# Nanobody design against a Lactobacillaceae DNA alkylation repair protein

A helical tyrosine, offering both an aromatic face and a hydroxyl, marks this site on a DNA alkylation repair protein from Lactobacillaceae. All structures and binding effects described here are computed, with none measured.

Target: MPDLFLPVQPANQAAMVAYMRHQFKFLGVRAGERRQLTQPYLKTSQTLTSTELQDWLVFYYGQPFREYHYVAIDLALANVRRLTPSQYEWCRQQVTHNAWWDSVDSWRKLLATYIEQQQHCQNWGQHIYKHQIFGFGGLALSYSWAAGK

Starting nanobody: QVQLVESGGGLVQAGGSLTLSCVASGRTSSTSRMGWFRQAPGKEREFVAAILLRGGGTNYADSVKGRFTISRDDAKNTVYLQMNSLKPEETAVYYCAATSNLEYDFDEDDVDYWGQGTQVTVSS

Predicted structure:
Amino acid sequence: MPDLFLPVQPANQAAMVAYMRHQFKFLGVRAGERRQLTQPYLKTSQTLTSTELQDWLVFYYGQPFREYHYVAIDLALANVRRLTPSQYEWCRQQVTHNAWWDSVDSWRKLLATYIEQQQHCQNWGQHIYKHQIFGFGGLALSYSWAAGK
Amino acid sequence: QVQLVESGGGLVQAGGSLTLSCVASGRTSSTSRMGWFRQAPGKEREFVAAILLRGGGTNYADSVKGRFTISRDDAKNTVYLQMNSLKPEETAVYYCAATSNLEYDFDEDDVDYWGQGTQVTVSS
């Protein structure tokens, strides 16, 4: 497991918790600082085996603080070109876990990126897969989308 | 695509007030948050204010809290920025921005659509 630890920023915790309607705990790390601290780990993650990458994804998405959920999604996105079909399915299933408006939107972007990349690799008809990519992205933003899985 | 059109910029004396408007058109259903950034001459673009289009939660840069108010009119797909007690250092081009990213921070790198900008000039 990586040794990525995000700091506690107490001054920001209350505002970030209130913004999410008290659904999650926060360390208080703002997005700029989080991205700065995680960037080297995102880069290193691109050299992991698929098994090691999956271990990192499960670990961070299972953490009690919301910023680590963002880390897990960012890790998956940084590796989107090489996710296996089973890893893609795992990501799709996470849309209903720890679900709120921020994570559903972030997972939607990842899923759409993966589908677009698969279209290019398989040389399928552009209009069909453009429609599927937009459709999946649009449907993934629905709060009821989580119930359909 | 989403198009964002700002209006309401202009010249105002220090201590004065100004209201900016941003009208969104096109495929606005995927846009979940709108807000304002500004860029003063020779400076990087910085966050000013944002509003969740569903639920109305707001967020402000520390430098404008208590003086600026962001609001929305859902029927018109319009977001407003009421700027009170304006200071000369708030002279900048103000940009409307829209994103589907719903984290607490409205980061410039997460903006999906930008407006053209409207000039605000605060004279001393």
């Amino acid at each position: 497991m990586p040794d990525l630890f995000l700091p506690v920023q107490p001054a920001n915790q209350a505002a970030m918790v209130a913004y999410m309607r008290h659904q999650f705990k926060f360390l208080g790390v703002r997005a700029g600082e989080r991205r700065q601290l995680t960037q080297p780990y995102l880069k290193t993650s691109q050299t992991l085996t698929s098994t090691e990458l999956q271990d990192w994804l499960v670990f961070y998405y299972g953490q009690p603080f919301r910023e680590y959920h963002y880390v897990a999604i960012d890790l998956a996105l940084a590796n989107v070109r090489r996710l296996t079909p089973s890893q893609y399915e795992w990501c799709r299933q996470q849309v209903t876990h720890n679900a709120w408006w921020d994570s559903v939107d972030s997972w939607r972007k990842l899923l759409a990126t993966y589908i677009e990349q698969q279209q290019h690799c398989q040389n399928w008809g552009q209009h069909i897969y453009k429609h599927q990519i937009f459709g999946f992205g649009g449907l993934a933003l629905s709060y009821s989308w989580a119930a359909g899985k | 695509q989403v198009q964002l059109v700002e209006s309401g910029g202009g010249l105002v004396q220090a201590g004065g007030s100004l209201t900016l408007s941003c009208v969104a058109s096109g495929r606005t259903s995927s846009t979940s948050r709108m807000g304002w950034f500004r860029q003063a001459p020779g400076k990087e673009r910085e966050f000013v204010a944002a509003i969740l289009l569903r639920g109305g939660g707001t967020n402000y840069a520390d430098s404008v809290k208590g003086r600026f108010t962001i609001s929305r009119d859902d029927a018109k797909n319009t977001v407003y920025l009421q700027m009170n007690s304006l200071k000369p250092e708030e002279t900048a081009v103000y940009y409307c921005a829209a994103t589907s990213n719903l984290e607490y921070d409205f980061d410039e790198d997460d903006v999906d659509y930008w407006g053209q900008g409207t000039q605000v000039t605060v004279s001393s």

Numbering runs sequentially along each chain, without an antibody scheme. Initially, the binder's Arg33, Leu52, Leu102, Glu103 and Tyr104 surround that tyrosine, the target's Tyr19, while acidic CDR3 residues pair with the target's Arg30, Arg34 and Arg35. Each candidate makes substitutions in the template, the best binder so far, and is compared with it.

Candidate 1. Changing leucine 52 to isoleucine and glycine 57 to valine, both in CDR2, is predicted to benefit binding. Leu52 lies against the target's Tyr19, and Gly57 has no stable partner. Both replacements reach the target's Tyr19 and Trp101, so added hydrophobic contact probably helps, though neither is tested alone. This becomes the template.

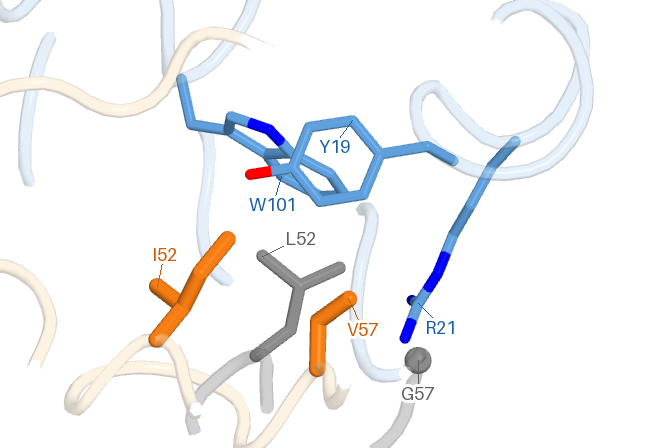
Leucine 52 to isoleucine and glycine 57 to valine near the target's Tyr19, Arg21 and Trp101, with old side chains gray, new ones orange and target residues blue. Here and below, any dashes link polar atoms that lie close in one sampled model; a bond that most other predictions lack is treated as absent in the text.

Candidate 2. With glutamate 103 to aspartate in CDR3, the modelled complex seems more tightly bound. The shorter acid loses a backbone hydrogen bond to the target's Tyr19 but pairs with its Arg35 as well as Arg34. The binder shifts, trading some Tyr19 packing for CDR1 hydrogen bonds to the target's Lys109, which may contribute. Asp103 is carried forward.

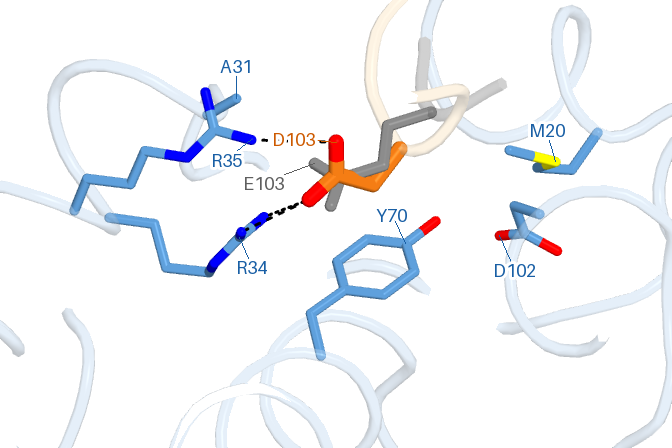
Glutamate 103 to aspartate near the target's Arg34, Arg35 and Tyr70.

Candidate 3. Should the binder carry arginine 33 to glutamine, isoleucine 52 to leucine and leucine 102 to lysine, its predicted affinity falls sharply. No reliable binding arrangement emerges. In the template, Arg33 hydrogen-bonds to the target's Tyr19, and both Ile52 and Leu102 rest on its Trp101. Any of these losses could matter. The template stays.

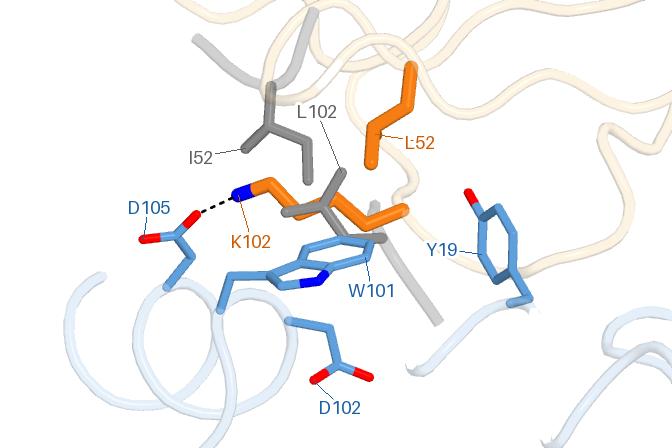
Leucine 102 to lysine and isoleucine 52 to leucine near the target's Tyr19, Trp101 and Asp102.

Candidate 4. Changing serine 32 to lysine, arginine 54 to methionine and glycine 55 to methionine is predicted to be highly detrimental. The binder cannot be placed with confidence. The template's Ser32, in CDR1, hydrogen-bonds to the target's Asp105 and Lys109, where a lysine might crowd or repel. Arg54 lies against the target's Arg108 despite their like charges, so its removal is also suspect. None is kept.

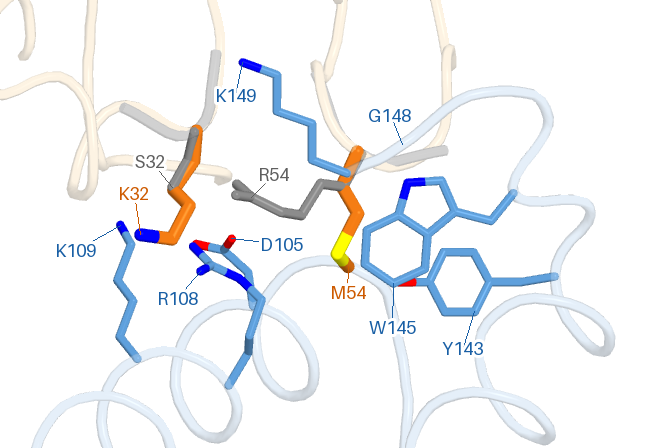
Arginine 54 to methionine and serine 32 to lysine, laid onto the template's pose near the target's Asp105, Arg108 and Lys109.

Candidate 5. With glycine 55 to glutamate and aspartate 103 to glutamate, the modelled complex seems about as tightly bound. Glu55 adds contact with the target's Trp101, while Glu103 regains the backbone bond to its Tyr19 and gives up Arg35. The shift of candidate 2 largely reverses, and gains and losses apparently cancel. The template is unchanged.

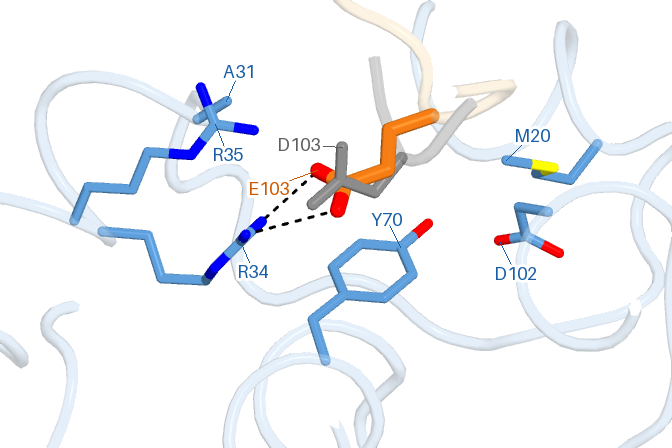
Aspartate 103 to glutamate near the target's Arg34, Arg35 and Tyr70.

Candidate 6. Should the binder carry arginine 54 to methionine and leucine 102 to glutamine, its affinity is expected to drop steeply. Its position becomes uncertain. Glutamine may fit poorly where leucine meets the target's Trp101, Asp102 and Asp105, but Met54 also appears in candidate 4 and could be responsible. Both are discarded.

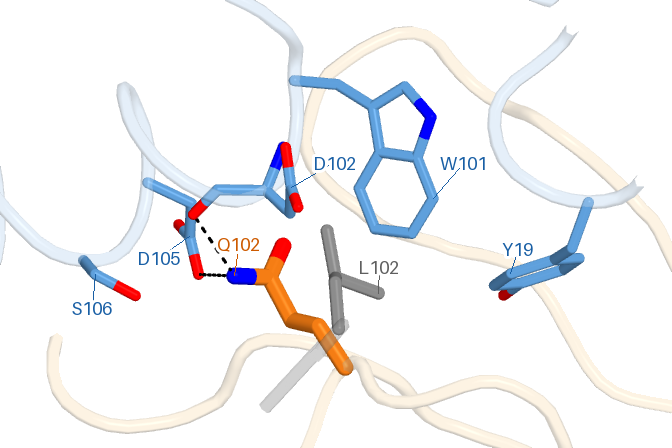
Leucine 102 to glutamine near the target's Trp101, Asp102 and Asp105.

Candidate 7. Changing isoleucine 52 to glutamine, arginine 54 to serine and asparagine 101 to glutamate is predicted to harm binding greatly. Gln52 still meets the target's Trp101, Ser54 only grazes its Arg108, and Glu101 gains a salt bridge to its Arg35. The binder moves, however, losing Asp103's bridge to that arginine and two backbone bonds to the target's Tyr19. These losses probably outweigh the gain, and the template stands.

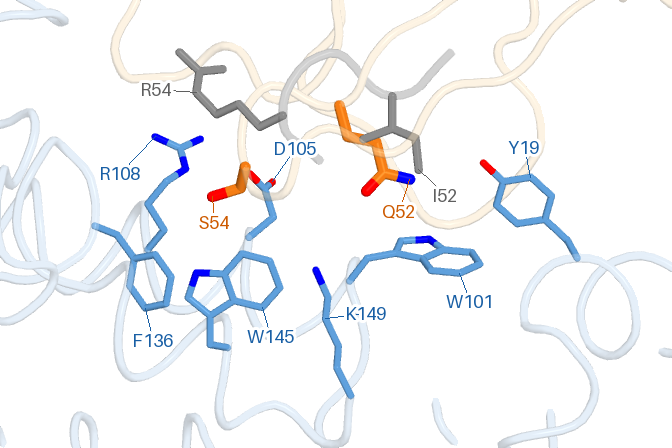
Arginine 54 to serine and isoleucine 52 to glutamine near the target's Trp101, Asp105 and Arg108.

Candidate 8. With asparagine 101 to isoleucine and aspartate 107 to glycine, the modelled complex seems more loosely bound. Both original CDR3 residues make only glancing contact. Ile101 settles against the target's Ala31, but the same salt bridge and backbone bonds disappear as in candidate 7, suggesting an unfavorable repositioning of the loop. Neither is retained.

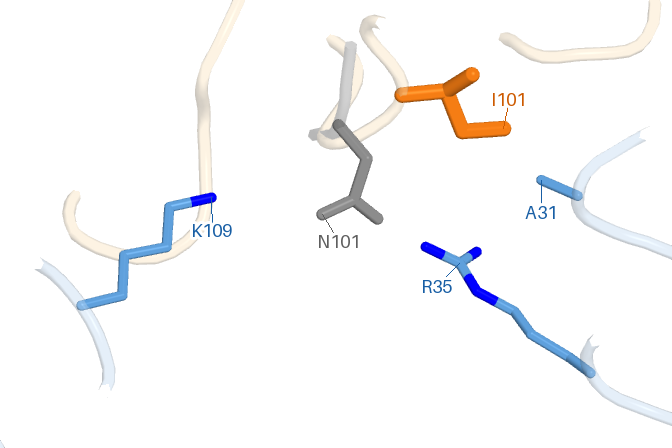
Asparagine 101 to isoleucine near the target's Ala31, Arg35 and Lys109.

Candidate 9. Should the binder carry leucine 53 to proline, glycine 56 to isoleucine and leucine 102 to phenylalanine, its predicted affinity falls a long way. No dependable pose is found. Leu53 and Gly56 make little contact, but their replacements could distort CDR2. Phenylalanine may also be too bulky beside the target's Trp101. The template remains.

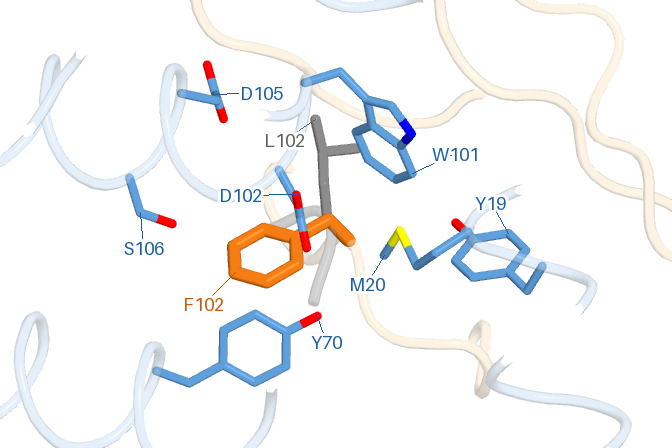
Leucine 102 to phenylalanine near the target's Tyr19, Trp101 and Asp105.

Candidate 10. Changing glycine 55 to arginine, leucine 102 to serine and aspartate 103 to glutamate is predicted to be beneficial. Arg55 adds packing on the target's Trp101. Ser102 replaces leucine's packing with hydrogen bonds to the target's Trp101 and Asp105, and Glu103 recovers its backbone bond to the target's Tyr19. As the binder shifts, its Arg27 pairs with the target's Glu116, while several bonds to Lys109 go. A small hydroxyl plausibly suits this polar spot, though the credit cannot be divided. All three enter the template.

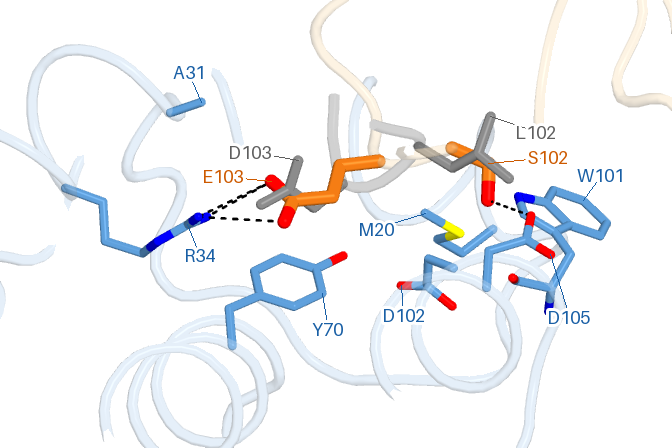
Aspartate 103 to glutamate and leucine 102 to serine near the target's Arg34, Tyr70, Trp101 and Asp105.

Candidate 11. With tyrosine 104 to isoleucine and aspartate 105 to tryptophan in CDR3, the modelled complex seems far more loosely bound. It has no trustworthy geometry. The template's Tyr104 lies against the target's Ala15, Met16, Tyr19 and Arg30, and its Asp105 bonds to the target's Arg30 and the backbone of Ala31. Both an aromatic contact and a charge pair are removed, and the candidate is dropped.

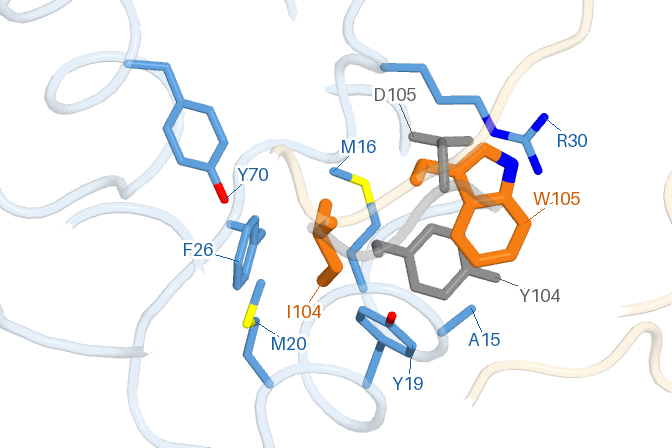
Tyrosine 104 to isoleucine and aspartate 105 to tryptophan near the target's Met16, Tyr19 and Arg30.

Candidate 12. Should the binder carry only tyrosine 104 to isoleucine, its affinity is expected to fall sharply. Again the placement is unresolved, so this substitution alone suffices for the loss. A short branched chain probably cannot span the surface that the ring covers. Tyr104 stays.

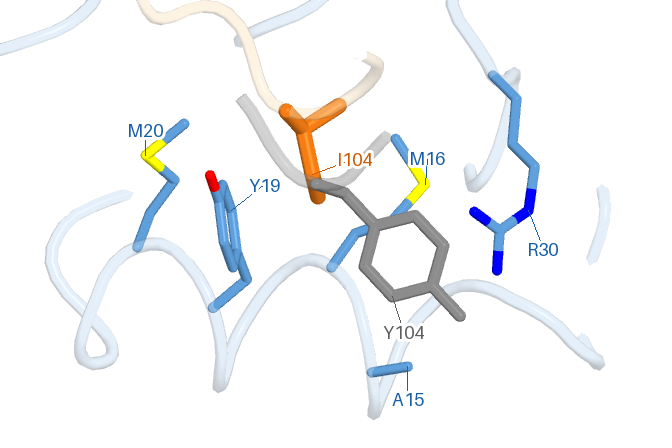
Tyrosine 104 to isoleucine near the target's Ala15, Met16, Tyr19 and Arg30.

Candidate 13. Changing asparagine 59 to leucine in CDR2 is predicted to be detrimental. Either residue touches the target's Tyr19, but the pose moves and the binder's Arg54 loses a salt bridge to the target's Asp105. The cost therefore looks indirect. Asn59 is kept.

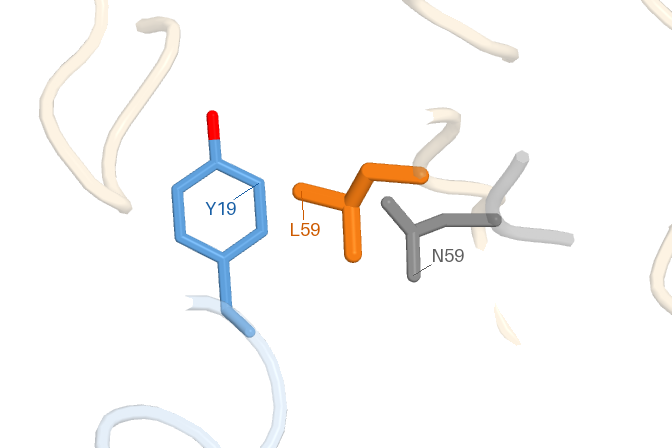
Asparagine 59 to leucine beside the target's Tyr19.

Candidate 14. With isoleucine 52 to tryptophan, the modelled complex seems more loosely bound. The ring still meets the target's Trp101, and new salt bridges form elsewhere. However, the binder's Val57 leaves that tryptophan and its Arg33 loses the bond to the target's Tyr19, suggesting that the bulk displaces neighbors. Ile52 remains.

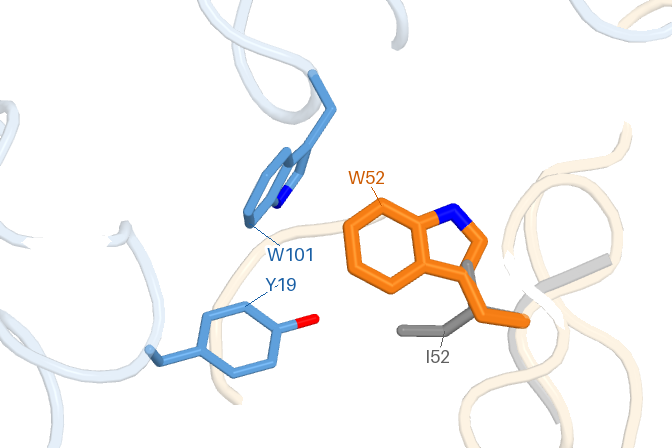
Isoleucine 52 to tryptophan near the target's Tyr19 and Trp101, with the old binder laid onto the new pose.

Candidate 15. Should the binder carry glutamate 103 to glutamine, its predicted affinity drops greatly. The amide still lies against the target's Tyr70, but the salt bridge to its Arg34 becomes a hydrogen bond. The backbone bond to the target's Tyr19 goes, as does the hold of the binder's Ser100 on the target's Lys109. Since both acids serve here, charge appears decisive. Glu103 stays.

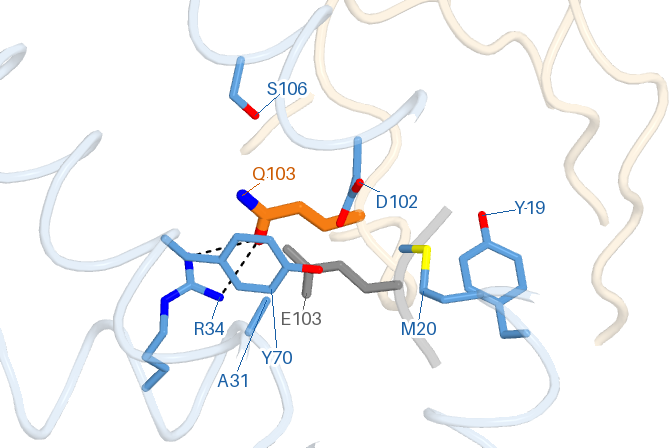
Glutamate 103 to glutamine near the target's Tyr19, Arg34 and Tyr70.

Candidate 16. Changing asparagine 101 to serine and aspartate 112 to glutamate in CDR3 is predicted to benefit binding. Position 101 has no lasting contact before or after, and Glu112 merely brushes the target's Lys109, so the contacts do not explain the gain. Both are kept.

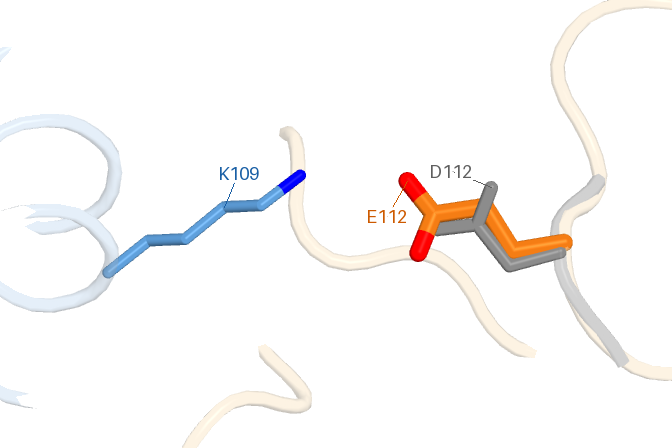
Aspartate 112 to glutamate near the target's Lys109, with the old binder laid onto the new pose.

Candidate 16 is the best overall, with a confidently modelled interface and far better predicted binding than the start. It carries Ile52, Arg55, Val57, Ser101, Ser102 and Glu112, with position 103 back at glutamate.

Final nanobody: QVQLVESGGGLVQAGGSLTLSCVASGRTSSTSRMGWFRQAPGKEREFVAAIILRRGVTNYADSVKGRFTISRDDAKNTVYLQMNSLKPEETAVYYCAATSSSEYDFDEDDVEYWGQGTQVTVSS

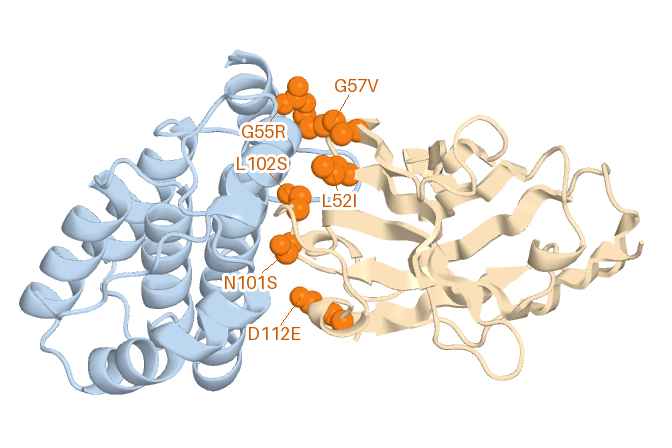
The final complex, with the target pale blue, the binder pale orange and side chains that differ from the start as orange spheres.

The predictions favor a binder whose CDR3 carries the interface, with tyrosine at 104 against the target's Met16 and Tyr19 and an acid at 103 facing its Arg34. The binder's Asp105, Asp107 and Asp110 add pairings with the target's Arg30 and Arg35. Favorable combinations put serine at binder position 102 and cover the target's Trp101 with Ile52, Val57 and Arg55.

They disfavor isoleucine at binder position 104, a neutral amide at 103, tryptophan at 52 and leucine at 59. Replacing the binder's Arg54, or putting lysine, glutamine or phenylalanine at 102, also fares badly, though only in combinations. New contacts appear to be a poor trade when they cost both hydrogen bonds to the target's Tyr19 and a salt bridge to its arginines.